Side-chain recognition between a nanobody and a bacterial Rho RNA-binding domain protein

The target, a bacterial protein containing a Rho RNA-binding domain: MTAITPDMPTMQLLKIANDNHVGAIQLSEQDRAFLITILKEKAQDELEYGEEVEFEKVRLVRRVTGAVSIFFEKDEPPKPAKKKAAAEG

The starting binder, a nanobody: QVQLAETGGGLVQPGGARTLSCAASESVSSLNSIGWYRQAPGKPRELVAEIYSDGRIIYGDSLKGRFTISRDNAANTVNLQMNNLAPEDTALYYCNAVKMKKKRFLSYWGQGTQVTVSS

The site on the target spans a helical stretch (M11, Q12, K15, I16, D19), nearby loops (M1 to P9, G23 to I25) and a strand region (E51 to E56). The binder's CDR2 and framework face the helix and loops, while its CDR3 reaches the strand. Numbering is sequential along each chain and follows no antibody scheme. All structures and changes in binding described here are predictions, not measurements.

1. The binder receives D54->N, I58->R and L106->H. D54 hydrogen-bonds to the target's Q12, I58 rests against its T2 and I16, and L106 has no lasting contact. Against the starting design, predicted binding is stronger. R58 keeps both packing partners and adds a salt bridge to the target's D19, despite lying near its positive K15. N54 only grazes the target, and H106 stays clear. The new charge pair is a plausible cause, though it is not tested alone. This variant becomes the best design so far.

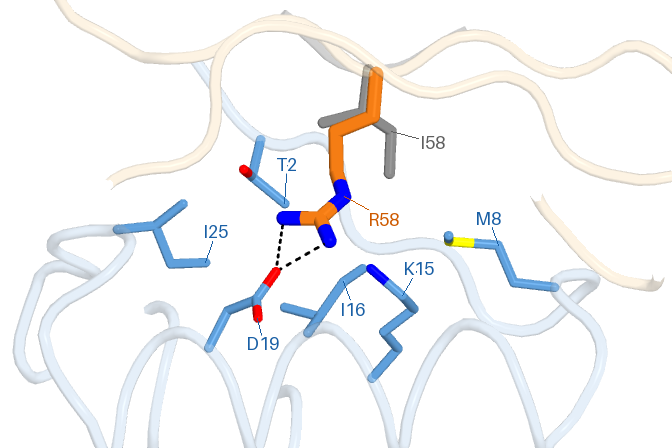
I58->R, with the old side chain in gray, the new one in orange and the target's T2, K15, I16 and D19 in blue. Here and below, any dashes link polar atoms that lie close in one sampled model; the text counts only contacts that most of the models share.

2. Next come R56->Y, K103->N and S107->V. R56 pairs with the target's D7 and lies against M8, K103 pairs with E51, and S107 touches F55 and hydrogen-bonds to E56. The changes greatly weaken predicted binding. The binder docks differently, with Y56 on the target's P6 and F34 and N103 near S69 to F71. Removing two salt bridges and a hydrogen bond together probably unsettles the original pose.

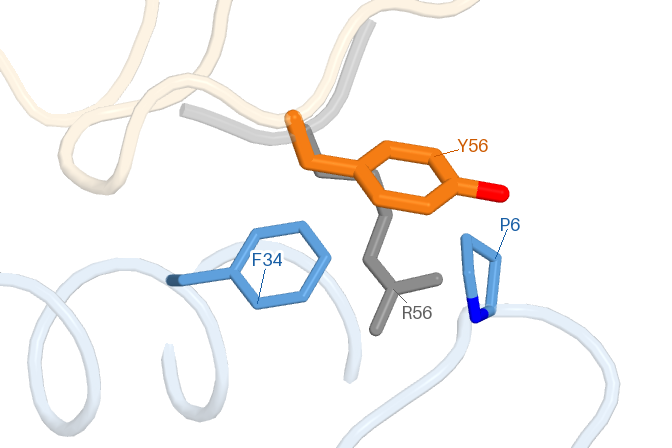
R56->Y near the target's P6 and F34, with the old binder laid onto the new pose.

3. N54->D and R58->I restore two starting residues, alongside M100->L. N54 grazes the target's P9 and Q12, R58 pairs with D19, and M100 has no lasting contact. This binder is predicted to grip the target less well. D54 regains its hydrogen bond to Q12, but I58 offers only packing. Since L100 also stays clear, the N54 and R58 pair likely explains the earlier gain.

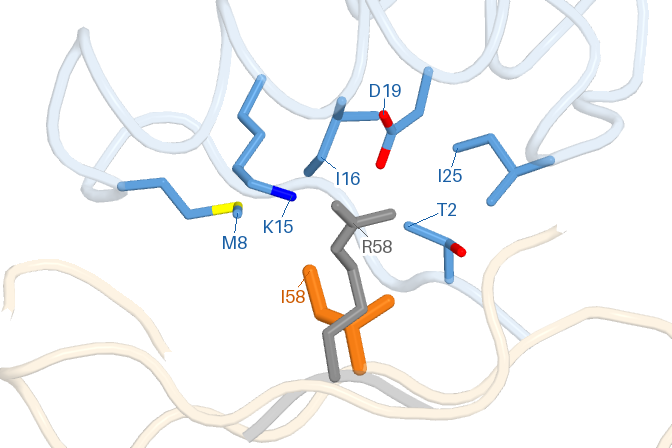
R58->I beside the target's T2, K15, I16 and D19.

4. V98->K, F105->Y and S107->T alter CDR3. V98 contacts the target's M11, K15 and F55, F105 sits on M11, V53 and F55, and S107 bonds to E56. The modelled complex seems much more loosely bound, and no reliable pose emerges. A charge and a hydroxyl may be unwelcome on this largely nonpolar patch, particularly a lysine beside the target's K15.

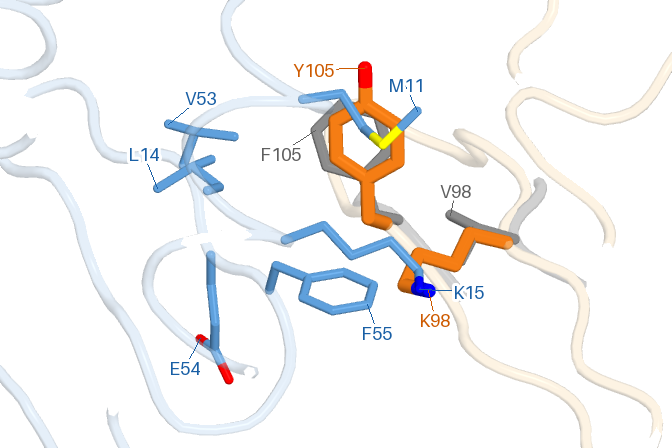
F105->Y and V98->K near the target's M11, K15, V53 and F55, with the variant laid onto the earlier design's pose.

5. The changes are S33->M, R58->N and Y59->F. S33 brushes the target's M11 and K15, R58 pairs with D19, and Y59 brushes M1. Relative to the best design so far, predicted binding is far weaker. The binder cannot be placed with confidence. Asparagine cannot supply the salt bridge, and methionine may crowd the helix.

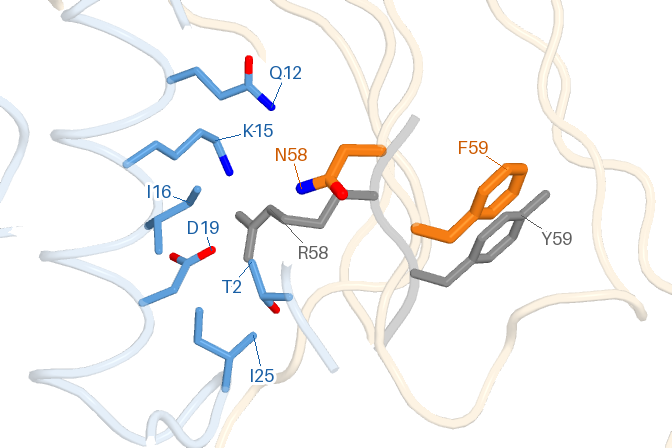
R58->N and Y59->F near the target's T2, I16 and D19.

6. N54->R, R56->L and Y59->S alter CDR2. R56 engages the target's D7 and M8, while N54 and Y59 touch only lightly. The set sharply weakens computed binding. L56 merely skims M8 and Q12, R54 finds no partner, and the binder's E46 and D61 lose their contacts. Leucine probably lacks the reach and polar tip that arginine provides here.

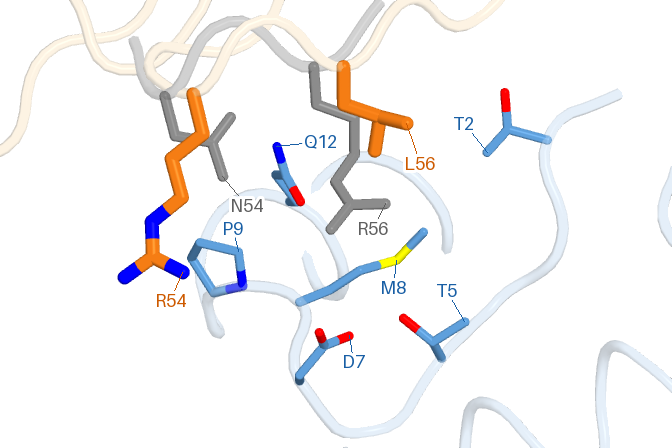
R56->L and N54->R near the target's D7, M8, P9 and Q12.

7. This variant carries S33->K, Y52->K and F105->Y. S33 lies near the target's K15, Y52 covers M11 and Q12, and F105 occupies the nonpolar patch. The binder is expected to grip far worse, and its placement is uncertain. Two new lysines near K15 could be repelled, and one of them displaces an aromatic contact.

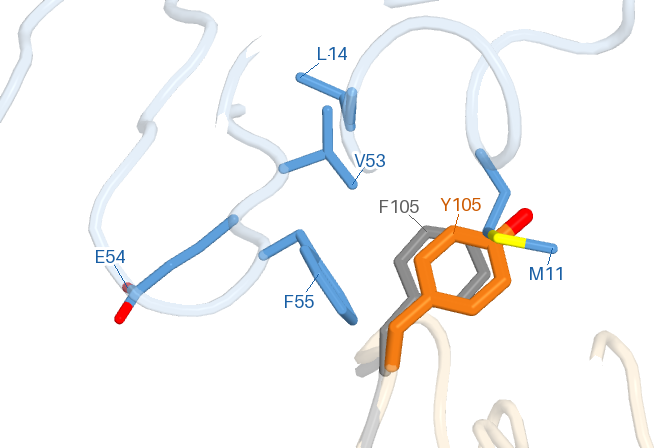
F105->Y near the target's M11, V53 and F55, with the variant laid onto the earlier design's pose.

8. Y52->F, R58->I and F105->G replace the side chains that meet the target's Q12, D19 and nonpolar patch, respectively. The complex seems much looser in the prediction. The pose shifts: G105 makes backbone hydrogen bonds with the target's E54 and E56, while the binder's Y37 and E46 lose packing around A24. Backbone pairing apparently cannot make up for the lost ring, salt bridge and framework contacts.

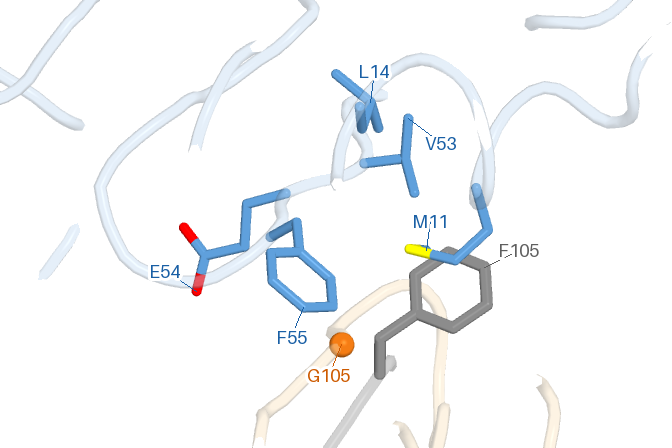
F105->G beside the target's M11, V53, E54 and F55.

9. S33->L, N54->F and R56->I introduce three hydrophobic residues. S33 and N54 lightly touch the target's helix, and R56 pairs with its D7. Compared with the best design so far, computed binding is much weaker. No dependable pose results. The polar surface around D7 and Q12 may be poorly served by side chains that cannot hydrogen-bond.

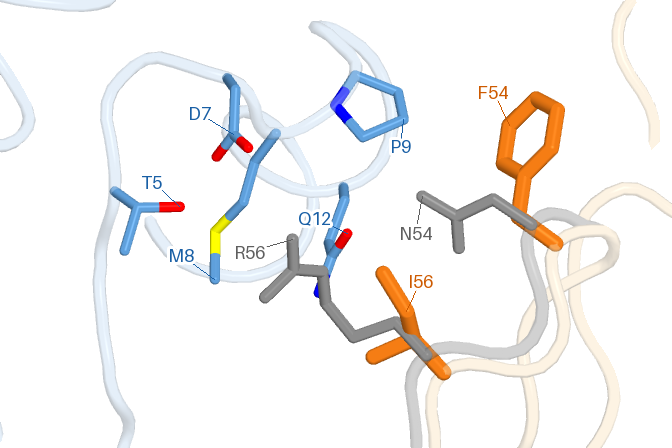
R56->I and N54->F near the target's D7, M8, P9 and Q12.

10. E50->P, Y52->V and R56->Q come together. E50 forms a salt bridge with the target's K15, Y52 covers M11 and Q12, and R56 pairs with D7. They greatly reduce predicted binding, leaving the pose unresolved. Two charge pairs and a ring are removed, and proline may also distort the binder's strand.

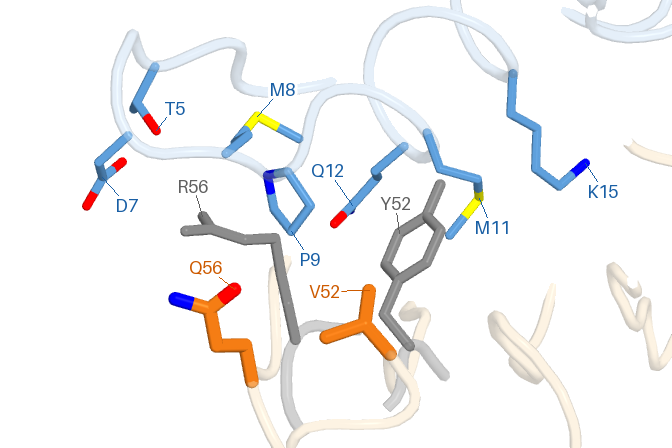
Y52->V and R56->Q near the target's D7, M8, M11 and Q12.

11. The binder takes Y59->P, V98->A and S107->Q. Y59 brushes the target's M1, V98 contacts M11, K15 and F55, and S107 hydrogen-bonds to E56. Its modelled grip is far worse. A98 no longer reaches M11, and Q107 packs without the hydrogen bond. These losses look modest for so large a decline, so backbone strain from P59 may contribute.

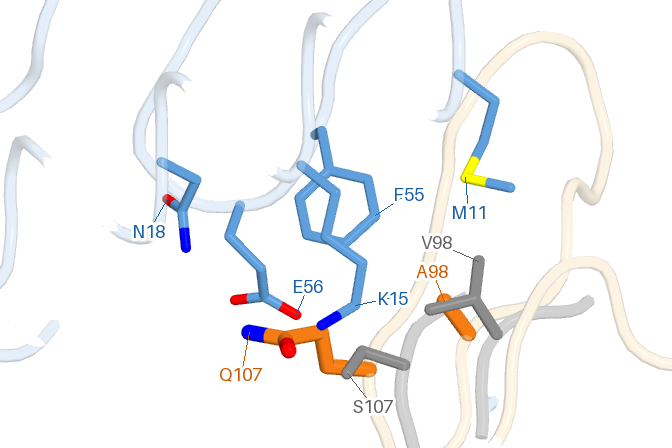
S107->Q and V98->A beside the target's M11, K15, F55 and E56.

12. S33->P, Y52->S and F105->S alter three residues around the target's M11, which S33 brushes and both rings press against. The predicted complex seems far less tightly bound, with no trustworthy pose. Serines probably leave bare the surface that the rings cover, and proline may disturb CDR1.

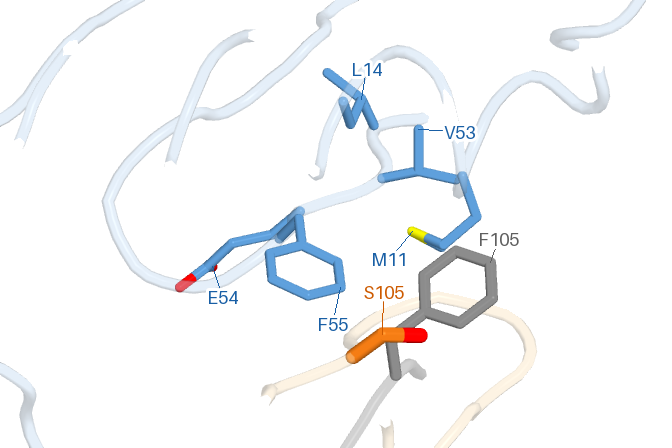
F105->S near the target's M11, V53 and F55.

13. The changes are Y52->W, N54->F and R58->A. Y52 covers the target's M11 and Q12, N54 grazes P9 and Q12, and R58 spans T2, I16 and D19. Against the best design so far, expected binding is far weaker. W52 adds contact with K15 and F54 settles on P9 and Q12, but A58 loses its contacts. The binder's N96 also loses its hydrogen bond to K15. Extra aromatic packing seems a poor exchange for these interactions.

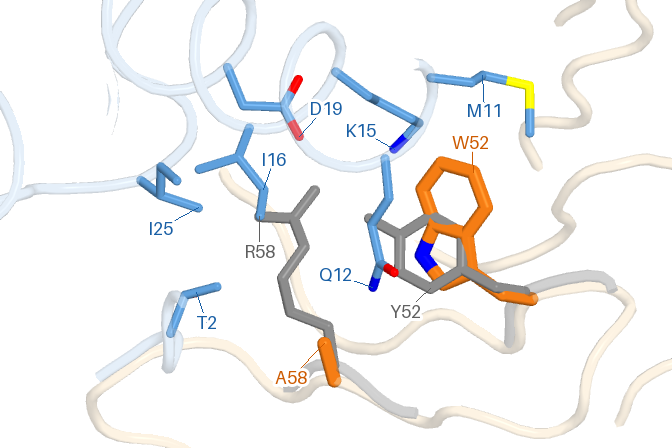
Y52->W and R58->A beside the target's M11, Q12, K15 and D19.

14. R56->S, K103->G and S107->P replace the binder's partners for the target's D7, E51 and E56. The combination weakens predicted binding. S56 and G103 make only glancing contact, and P107 packs on F55 and E56 without hydrogen bonding. The missing polar interactions are the likely cost.

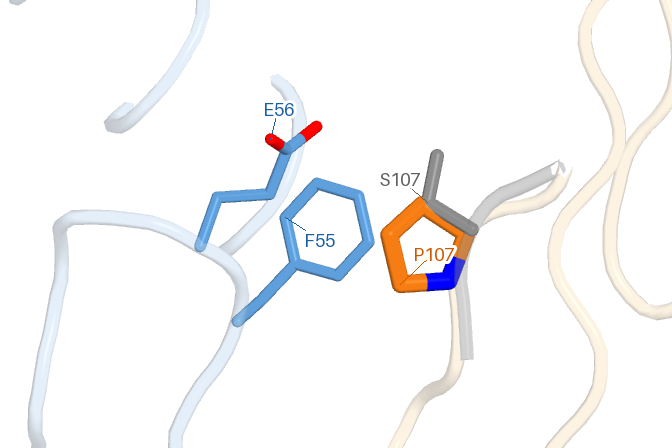
S107->P beside the target's F55 and E56.

15. This variant carries N32->D, S53->D and S107->N. N32 rests on the target's M11, S53 has no lasting contact, and S107 touches F55 and bonds to E56. The binder is predicted to grip better. D32 and N107 keep the same partners, and D53 just reaches Q12. The contacts do not explain the gain, and no single change can be credited. This variant becomes the best design so far.

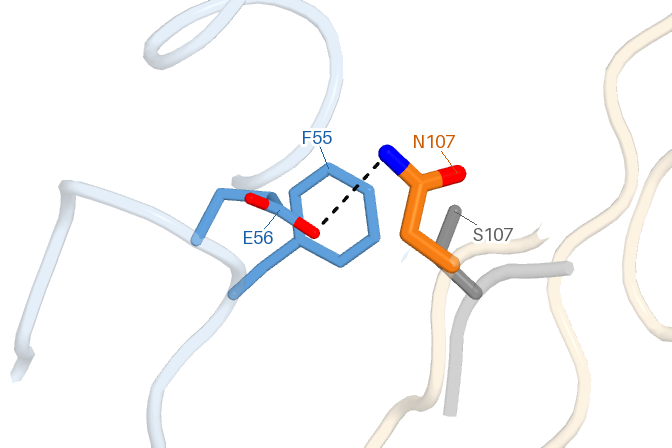
S107->N beside the target's F55 and E56.

16. Next are Y52->F, R58->Q and F105->L. Y52 covers the target's M11 and Q12, R58 pairs with D19, and F105 spans M11, V53 and F55. The computed complex seems much more loosely bound. F52 keeps its partners, but Q58 loses the salt bridge, L105 misses V53, and the binder's N96 loses its bond to K15. Even conservative changes appear costly when they sacrifice charge and coverage together.

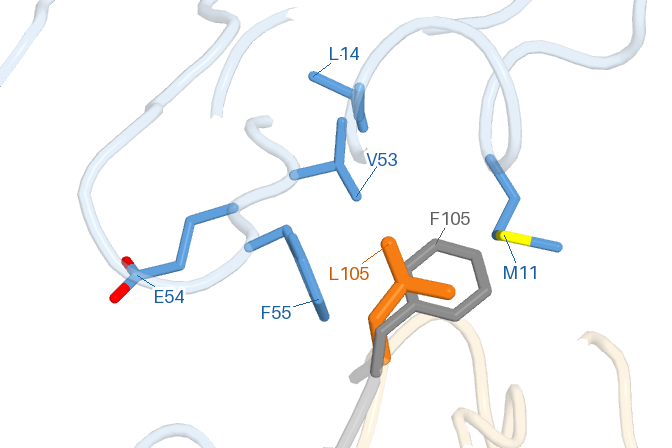
F105->L beside the target's M11, V53 and F55.

17. R58->L, F105->L and N107->I put aliphatic side chains in place of those meeting the target's D19, nonpolar patch and E56. Relative to the best design so far, modelled binding is far weaker. No convincing pose appears. Neither acidic residue can find a polar partner in leucine or isoleucine, which may explain part of the decline.

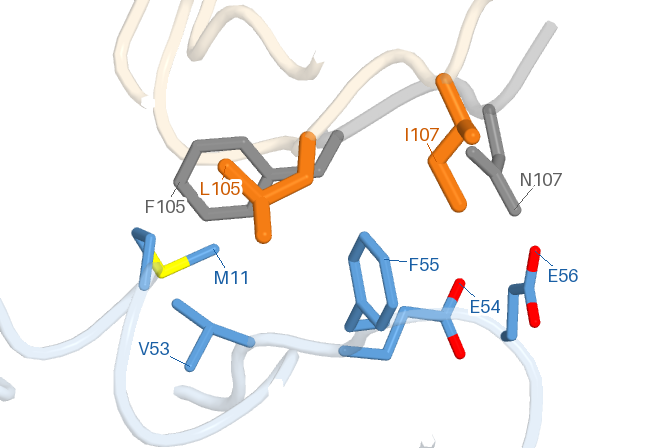
F105->L and N107->I near the target's M11, V53, F55 and E56.

18. The binder receives R58->K, N96->Q and F105->T. R58 pairs with the target's D19, N96 hydrogen-bonds to K15, and F105 covers the nonpolar patch. These changes markedly weaken predicted binding, and the pose is uncertain. Threonine is probably too small for the patch, so whether lysine could stand in for R58 remains open.

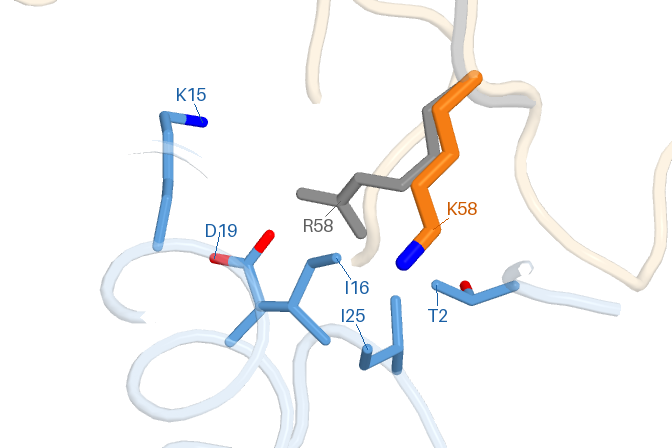
R58->K near the target's K15, I16 and D19, with the variant laid onto the earlier design's pose.

19. The changes are R56->L, R58->G and F105->Y. R56 now lies against the target's M8 and hydrogen-bonds to Q12, R58 pairs with D19, and F105 sits on M11, V53 and F55. The binder is expected to grip much worse and cannot be reliably placed. Losing both arginines could account for this, whatever the added hydroxyl does.

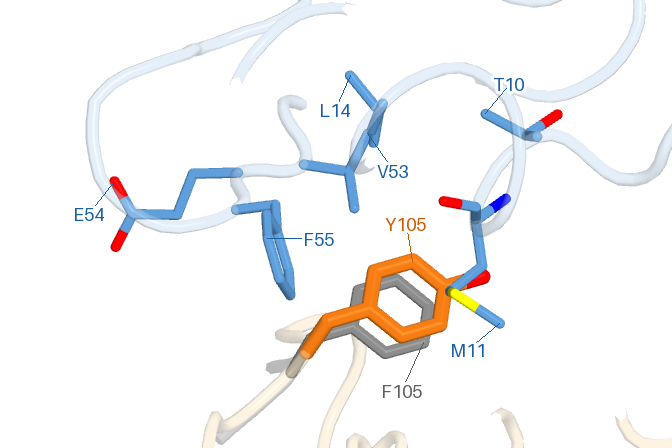
F105->Y near the target's M11, V53 and F55.

The best design overall is variant 15, which carries N32->D, S53->D, D54->N, I58->R, L106->H and S107->N. It is predicted to bind far better than the starting design, with moderate confidence in the modelled interface.

Its sequence: QVQLAETGGGLVQPGGARTLSCAASESVSSLDSIGWYRQAPGKPRELVAEIYDNGRIRYGDSLKGRFTISRDNAANTVNLQMNNLAPEDTALYYCNAVKMKKKRFHNYWGQGTQVTVSS

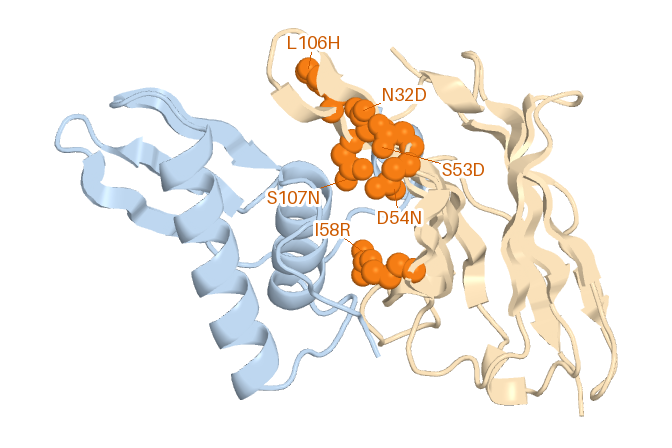
The final complex, with the target in pale blue, the binder in pale orange and the side chains that differ from the start as orange spheres.

On the target's helix, the predictions favor complementary charges and hydrogen bonds. The binder's R58 reaches the target's D19 while packing on T2 and I16, and its E50, N96 and Y37 surround the target's K15. Binder positions 54 and 56 suit polar side chains, asparagine and arginine, that bond to the target's Q12, with Y52 covering M11 and Q12. The framework's E46 and L47 hold the target's A24 and I25.

Toward the strand, the predictions favor nonpolar packing with polar residues at its edge. The binder's F105 and V98 cover the patch formed by the target's M11, V53 and F55, while K103 pairs with the target's E51 and a small hydrogen-bond donor at 107 meets its E56. They disfavor variants that replace R56 or R58, alter either aromatic ring, introduce proline or place further lysines near the target's K15. Because every variant combines changes, these preferences are inferred from patterns and are not established for single positions.